The target is a bacteriocin immunity protein from Bacillaceae, and the binder is an antibody Fv.

Target sequence: MTSEHLLAAYQTLWLNRSFAPKQSMTSEDQLREAILKDLRDEMTHPRVRQTPYVKYHLGIKRILNSSLSSDEKVALTSLYTNLLDSCI

Starting design: VH: EVQLVQSGAEVKKPGASVKVSCKASGYTFTDHPMHWVRQAPGQGLEWIGYINLLLDTITYRRKFQGRVTMTADTSTSTVYMELSSLRSEDTAVYYCARLKNVFDPGNKRSYWGQGTLVTVSS VL: DVQVTQSPSSLSASVGDRVTITCRSSQSVLLTSSYIELSWYLHKPGKAPQLLIYEASKRASGVPDRFSGSGSGTDFTLTISSLQPEDFATYYCQQRASKPLTFGQGTKVEIK

Computed backbone of the complex, before any changes:
């Protein structure tokens, strides 16, 4: 499964989120950055941001409750898990 | 105010074990991993490992695997690092630390204990 | 393991000098192009290490503006624009892109 495919799949999970075009970013880099921004709760006011563990739980639920294929769900869930674990 | 307070200096013989404590205060203890770092005389900083207190998981640097044990007591907000089969090259100042990571918004700091000198002499 | 190597090992400078210390990692320390897992620490004898720079270029809380960091990928620089007497210390770069976390060997800055 290509990074371009997986990025497109991830973007379908977000109805009203604009994914800024990336000039020098690969699809892999864009996908990892988007997930990291979600785990950091960057779209929420700093005073009321949730922890990365709460965001992880919500992200996994969003992925698993979606209409994505099993392969897409495994790949995105693995990437959330790996990014959280490597950065903690 | 975040504080990490470590146990006092230790003098040990080769082959013995040492257990250093690190008491945390001023934050939710389980929200942040605790790292251990040492500095031997005339040497740079060396990472030993960390304990993820929420997930109860541990990672040790390979060279310490089998000799180091990290534990925690959440009721006292205290992390312990035990190093066994001590050698003279284990003489160092040992630090516990809550290191800044990309998930720590707001306060842009790392927090370190005062250090614990462990001297291993024959 | 990712090794980080600093240059120089030591230097002497006068108050007011511009000081540059370099750090090179054996592998990229980018988490993404926007998130770089490279930090700089200051360490004085008898004191705990102090975070100066995180994510290659961001100053930690309370760190004066004379400290700046730059670089990307594998090559990084810490700059002290105007050296002050309190800046006598050993400086370490540290990567956290990969476990084990690794520090450079240190750069001792001595005031003339």
């Amino acid at each position: 499964m290509t990074s371009e495919h997986l990025l497109a799949a991830y973007q379908t999970l977000w109805l009203n989120r604009s994914f800024a075009p990336k000039q020098s970013m690969t699809s892999e880099d864009q996908l990892r950055e988007a997930i990291l921004k979600d785990l950091r709760d960057e779209m929420t006011h700093p005073r009321v941001r949730q922890t990365p563990y709460v965001k992880y739980h919500l992200g996994i639920k969003r992925i698993l409750n979606s209409s994505l294929s099993s392969d897409e769900k495994v790949a995105l869930t693995s990437l959330y898990t790996n990014l959280l674990d490597s950065c903690i | 105010e975040v504080q990490l307070v470590q146990s006092g200096a230790e003098v040990k013989k080769p082959g013995a074990s040492v257990k250093v404590s690190c008491k945390a205060s001023g934050y939710t203890f389980t929200d942040h991993p605790m790292h251990w770092v040492r500095q031997a005389p005339g040497q740079g900083l060396e990472w030993i490992g960390y304990i993820n207190l929420l997930l109860d998981t541990i990672t040790y640097r390979r060279k310490f695997q089998g000799r180091v044990t990290m534990t925690a007591d959440t009721s006292t907000s205290t992390v312990y690092m035990e190093l066994s089969s001590l050698r003279s090259e284990d003489t160092a100042v040992y630090y516990c630390a809550r290191l800044k990571n990309v998930f720590d918004p707001g306060n842009k700091r790392s927090y370190w204990g005062q250090g614990t000198l462990v001297t291993v002499s024959s | 393991d990712v090794q980080v190597t600093q240059s120089p090992s030591s230097l002497s400078a006068s108050v007011g000098d511009r000081v540059t210390i370099t750090c090179r990692s054996s592998q990229s320390v980018l988490l993404t192009s926007s998130y770089i897992e490279l930090s700089w620490y200051l360490h004085k004898p008898g004191k705990a290490p102090q975070l100066l720079i995180y994510e290659a270029s961001k100053r930690a809380s309370g760190v004066p503006d004379r400290f700046s960091g730059s670089g990307s990928g594998t090559d990084f620089t810490l700059t002290i624009s105007s050296l002050q007497p309190e800046d006598f210390a050993t400086y370490y770069c540290q990567q956290r892109a990969s476990k084990p976390l690794t520090f450079g060997q240190g750069t001792k800055v001595e005031i003339k």

The site is largely helical, taking in Asp29 to Arg40, Pro52, Tyr53 and the segment ending at Ile88. Initially, CDR-L1 lies along the helix bearing Glu33, VH Phe103 sits among mostly hydrophobic side chains, and several VH residues meet Ile88. Binder residues are labelled VH or VL and numbered sequentially along each chain; unlabelled residues are the target's. All structures and effects described here are model predictions, untested by experiment.

## VL T32Y

With VL T32Y, predicted binding deteriorates relative to the starting design. VL Thr32 rests against Arg32 and Glu33, where a tyrosine ring may be too bulky, although the mutant cannot be placed reliably enough to tell.

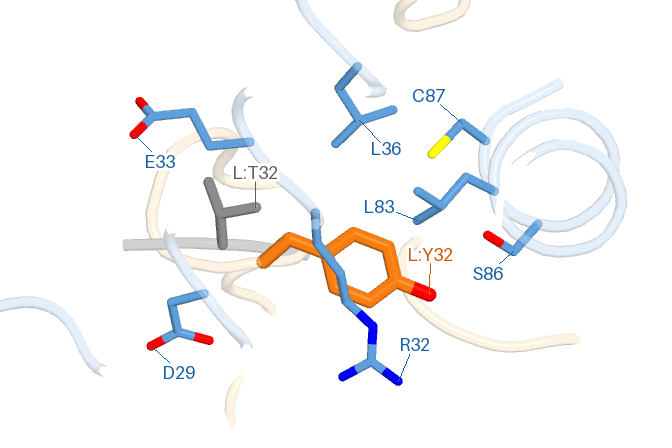
VL T32Y near Arg32 and Glu33, with the old side chain gray, the new one orange and target residues blue. Only one of the repeated predictions is pictured each time, with dashes for its possible hydrogen bonds; the text follows the consensus of the predictions, so the two can differ.

## VL E37L + VL R96K

Adding VL E37L + VL R96K is expected to make binding tighter. VL Glu37 only grazes Cys87, whereas the leucine lies against Ser86, and VL Lys96 keeps the arginine's hydrogen bond to the Ile88 backbone. VH Tyr50 and VH Asn52 gain hydrogen bonds to Asp85, while VL Tyr35 loses its bond to Glu42. Removing a partly buried charge may help, but neither substitution is isolated. Both are carried forward.

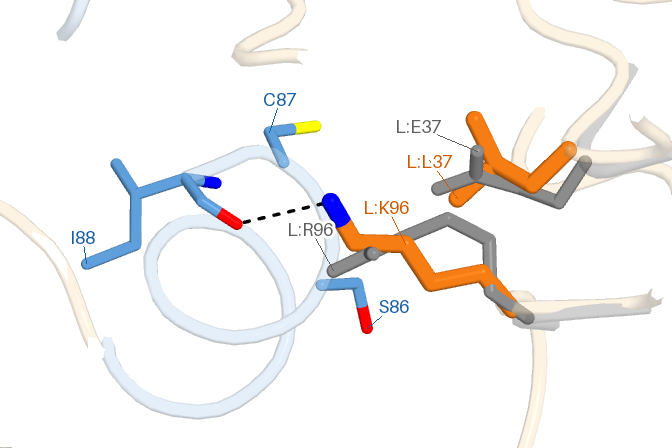
VL E37L + VL R96K beside Ser86, Cys87 and Ile88, with the old binder superposed on the new pose.

## VH L54P + VL S33N

The predicted change in affinity for VH L54P + VL S33N is a decrease. VH Leu54 touches Tyr53 and Ile88, but proline reaches only Tyr53, and neighbouring VH Leu55 leaves Asp85. VL position 33 makes marginal contact before and after, so thinner CDR-H2 packing is a plausible cause.

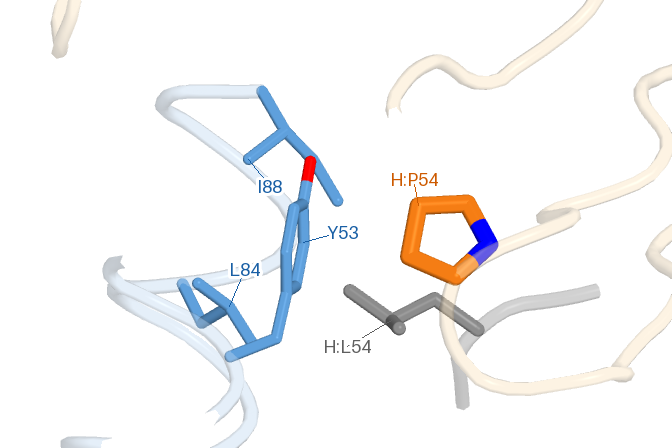
VH L54P with Tyr53, Leu84 and Ile88.

## VH N52F

Against the best design so far, the VH N52F mutant roughly ties on predicted affinity. The asparagine's hydrogen bond to Asp85 gives way to ring contacts with Tyr53 and Ile88, and VH Tyr50 and VH Leu55 also change partners. Gains and losses appear to cancel, and the mutant is set aside.

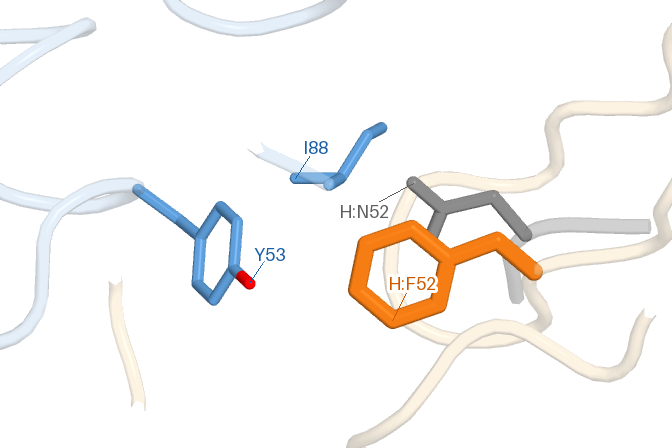
VH N52F beside Tyr53 and Ile88, with the old binder superposed on the new pose.

## VH L54I + VL T32K

VH L54I + VL T32K leaves the Fv a far weaker binder in the model. Beforehand, VH Leu54 contacts Tyr53 and Ile88, and VL Thr32 hydrogen-bonds to Glu33. Altered branching or a positive charge beside Arg32 could be responsible, but there is no dependable structure to consult.

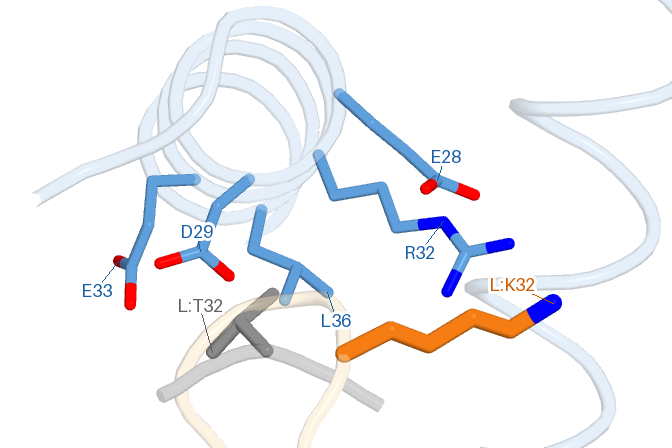
VL T32K near Arg32 and Glu33, with the mutant superposed on the earlier pose.

## VH Y50E + VL L31Q

The expected effect of VH Y50E + VL L31Q is much weaker binding. VH Tyr50 hydrogen-bonds to Asp85, which glutamate might repel, and VL Leu31 lies against Leu83 and Ser86, where glutamine would offer less nonpolar surface. The mutant's own contacts are uncertain.

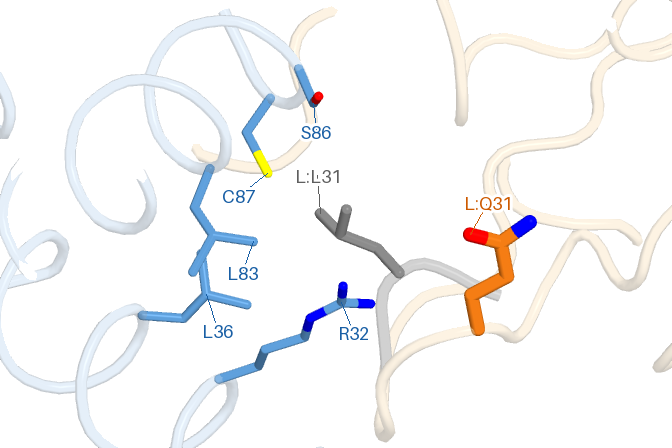
VL L31Q near Arg32, Leu83 and Ser86, with the mutant superposed on the earlier pose.

## VH F103Y + VL K96E

With VH F103Y + VL K96E, computed binding deteriorates sharply, and no trustworthy pose emerges. VH Phe103 fills a pocket formed by Leu36, Leu39, Arg40, Pro52, Leu84, Cys87 and Ile88, where burying a hydroxyl is probably costly. Glutamate also cannot donate the hydrogen bond that VL Lys96 gives the Ile88 backbone.

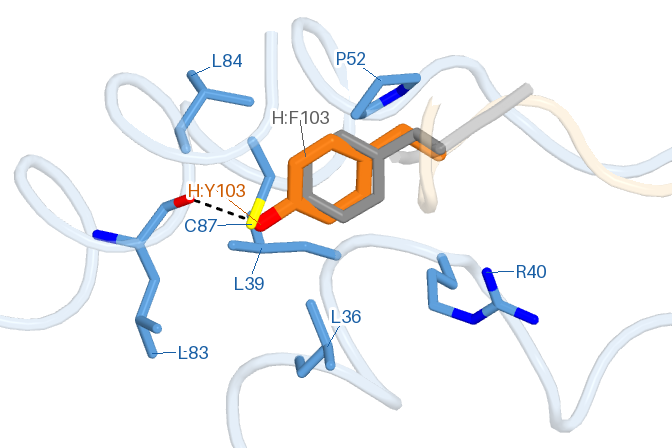
VH F103Y among Leu36, Leu39, Pro52 and Leu84.

## VH P33R + VL S33G

Adding VH P33R + VL S33G is predicted to make binding far weaker. VH Pro33 rests on Ile88, while VL Ser33 only brushes the target. A long, charged arginine may fit poorly and glycine may loosen CDR-L1, but the mutant's placement is unresolved.

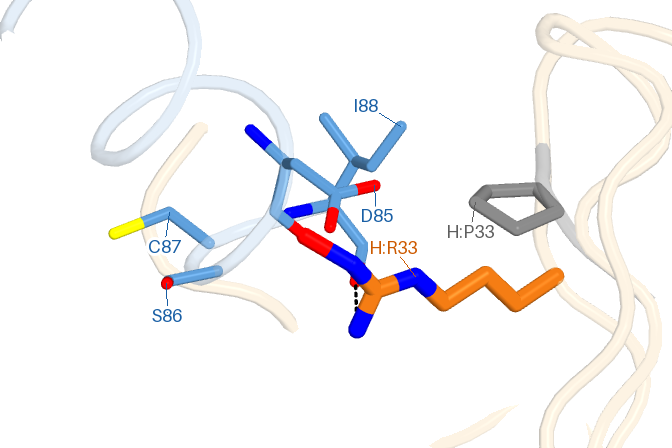
VH P33R beside the segment from Asp85 to Ile88.

## VH N52F + VL L30D

The computed change in affinity for VH N52F + VL L30D is an increase. The phenylalanine again meets Tyr53 and Ile88; Asp85 loses its hydrogen bonds from CDR-H2 but gains one from VL Lys99 to its backbone. VL Leu30 scarcely reaches Arg32, and the aspartate has no stable contact. Since VH N52F alone is neutral, VL L30D appears to contribute, perhaps through longer-range attraction to Arg32. Both substitutions are kept.

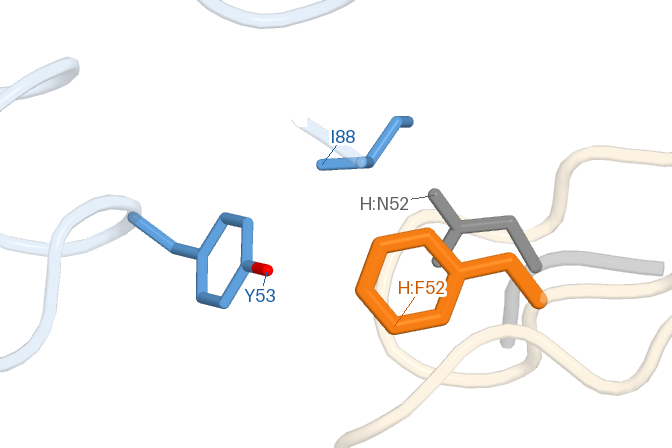
VH N52F with Tyr53 and Ile88, the old binder overlaid on the new pose.

## VH F52Y + VL S33T

Against the best design so far, VH F52Y + VL S33T loses heavily on predicted affinity. VH Tyr52 retains the ring contacts and adds a hydrogen bond to Tyr53, while VL Thr33 preserves the serine's hydrogen bonding to Asp29. The contacts do not explain the loss.

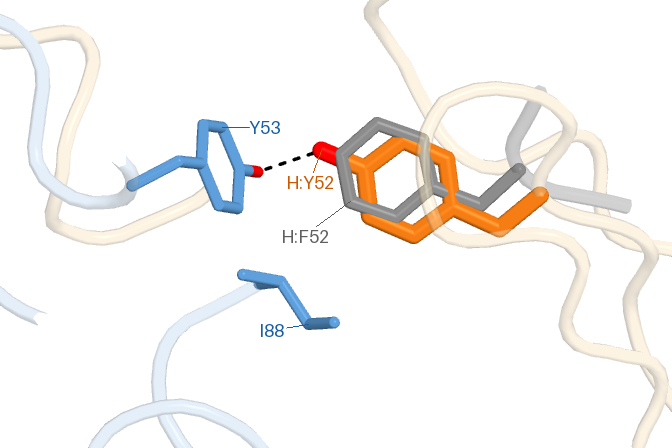
VH F52Y beside Tyr53 and Ile88.

## VL T32H

VL T32H leaves the Fv a weaker binder in the model. Histidine spreads across Asp29, Arg32 and Glu33 but forfeits the threonine's hydrogen bond to Glu33. The bonds from VL Ser33 to Asp29 and VL Ser34 to Glu33 also disappear. As with tyrosine, a larger side chain seems to spoil the loop's fit.

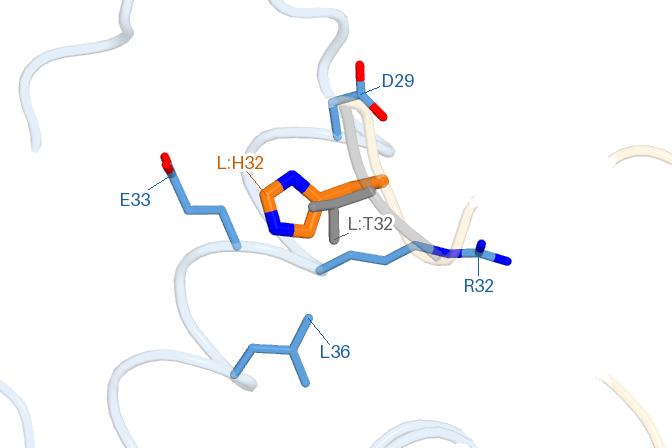
VL T32H with Asp29, Arg32 and Glu33.

## VH F52I + VL S34K

The expected effect of VH F52I + VL S34K is much weaker binding. Isoleucine keeps the phenylalanine's contact with Ile88 but loses Tyr53. Lysine gives up the serine's hydrogen bond to Glu33 and finds no lasting partner, despite the acidic surroundings. VL Thr32 and VL Ser33 lose their hydrogen bonds too, suggesting that both patches suffer.

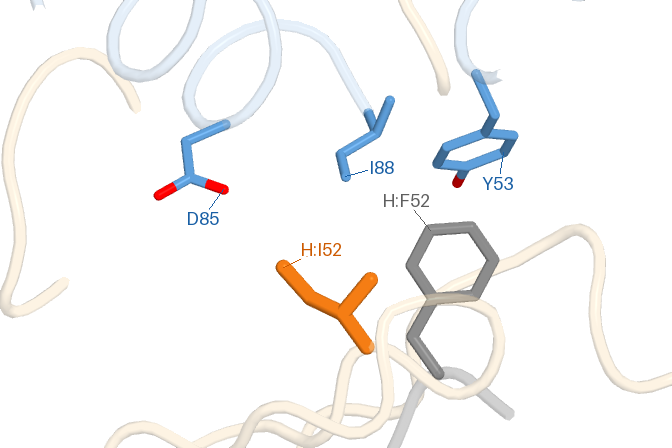
VH F52I near Tyr53, Asp85 and Ile88.

## VL A97Y

With VL A97Y, predicted binding improves, and the substitution is retained. Alanine and tyrosine make the same main-chain hydrogen bond to Ser86. The new bonds lie elsewhere, between the VL Ser34 backbone and Glu33 and between VL Lys99 and the Ile88 backbone. The ring may therefore act indirectly, by steadying the VL loops.

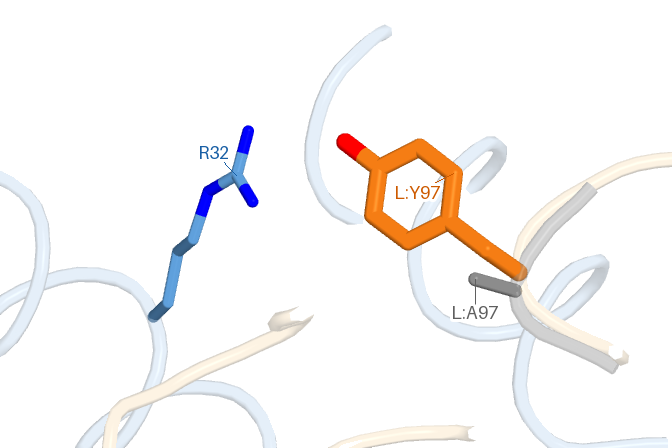
VL A97Y shown with Arg32.

## VH P33W + VL Y35W

Adding VH P33W + VL Y35W is expected to make binding far weaker. VH Trp33 loses the proline's contact with Ile88 and merely skims Tyr53, and VH Phe52 also leaves Ile88. VL Trp35 lies against Glu33, Leu36 and Arg40 but lacks the tyrosine's hydrogen bond to Arg40. Either indole may be too large for its position.

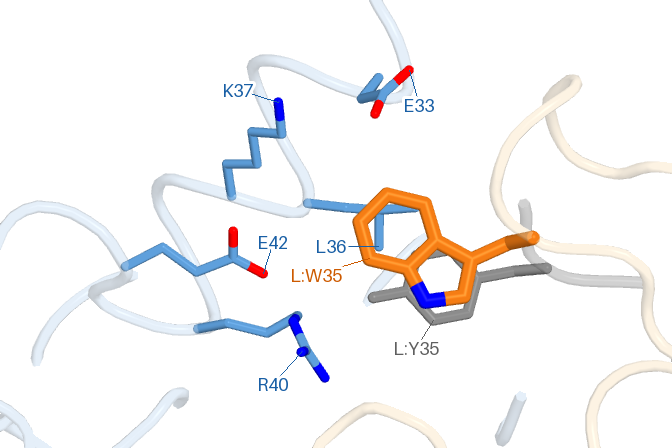
VL Y35W beside Glu33, Leu36 and Arg40.

## VH L54F + VL S34F

The modelled change in affinity for VH L54F + VL S34F is a decrease. VH position 54 touches Tyr53 with either side chain, whereas VL Phe34 replaces the serine's hydrogen bonds to Glu33 with simple packing, probably a poor exchange beside a carboxylate. VL Lys99 also loses its bond to Ile88.

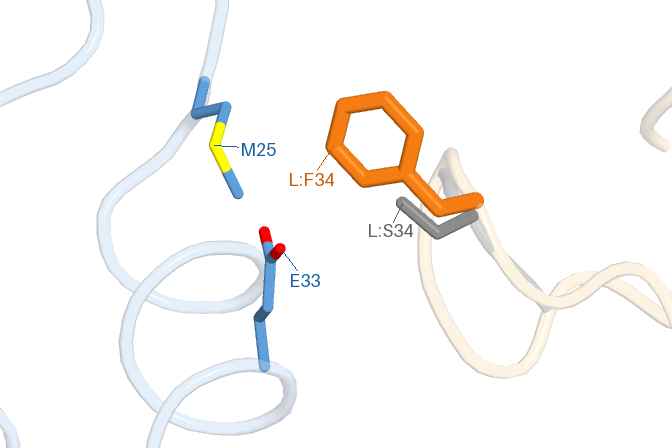
VL S34F near Met25 and Glu33.

## VH F52Y + VH F103L

Against the best design so far, VH F52Y + VH F103L loses by a wide margin on computed affinity. Leucine keeps the phenylalanine's contacts with Pro52, Leu84 and Cys87 but no longer reaches Leu39, Arg40 or Ile88, suggesting an underfilled pocket. VH Tyr52 again bonds to Tyr53, yet may share the blame, since both mutants carrying it fare badly.

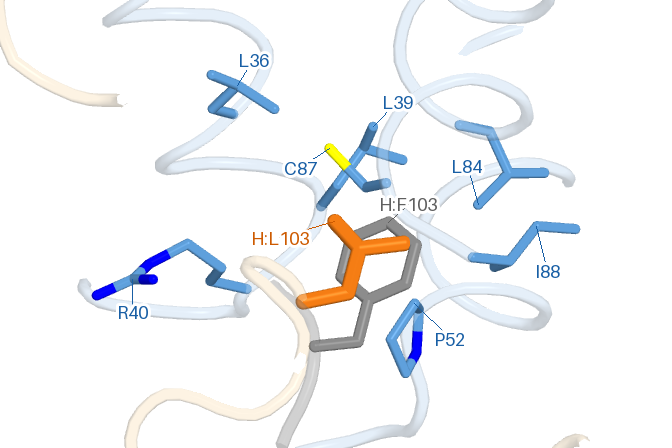
VH F103L among Leu39, Arg40, Pro52, Leu84 and Ile88.

## The best design and the target's preferences

The best design overall carries VH N52F + VL L30D + VL E37L + VL R96K + VL A97Y and is predicted to bind far better than the starting design, with a confidently modelled interface.

Final design: VH: EVQLVQSGAEVKKPGASVKVSCKASGYTFTDHPMHWVRQAPGQGLEWIGYIFLLLDTITYRRKFQGRVTMTADTSTSTVYMELSSLRSEDTAVYYCARLKNVFDPGNKRSYWGQGTLVTVSS VL: DVQVTQSPSSLSASVGDRVTITCRSSQSVDLTSSYILLSWYLHKPGKAPQLLIYEASKRASGVPDRFSGSGSGTDFTLTISSLQPEDFATYYCQQKYSKPLTFGQGTKVEIK

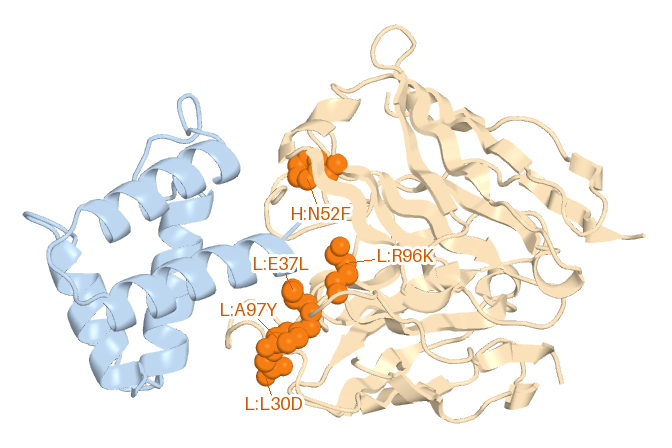
The final complex, with the target pale blue, the binder pale orange and side chains that differ from the start as orange spheres.

The predictions favor a hydrophobic centre, with phenylalanine at VH 103 filling the pocket around Leu39, Pro52 and Leu84. Beside it, VH Pro33, VH Tyr50, VH Phe52 and VH Leu54 cover Ile88 and Tyr53 with largely nonpolar surface.

Along the helix bearing Asp29 and Glu33, they favor small hydroxyl side chains at VL 32 to 34, flanked by VL Leu31 against Leu36 and VL Tyr35 bonded to Arg40. Near the end of the target chain, they favor an uncharged leucine at VL 37 and a donor such as VL Lys99 for the backbone. Aspartate at VL 30 and tyrosine at VL 97 seem to help indirectly.

The clearest thing to avoid is bulk at VL 32, where single substitutions weaken predicted binding. Paired substitutions argue more tentatively against large residues at VH 33 or VL 34, tyrosine at VH 52, and a smaller or more polar side chain at VH 103.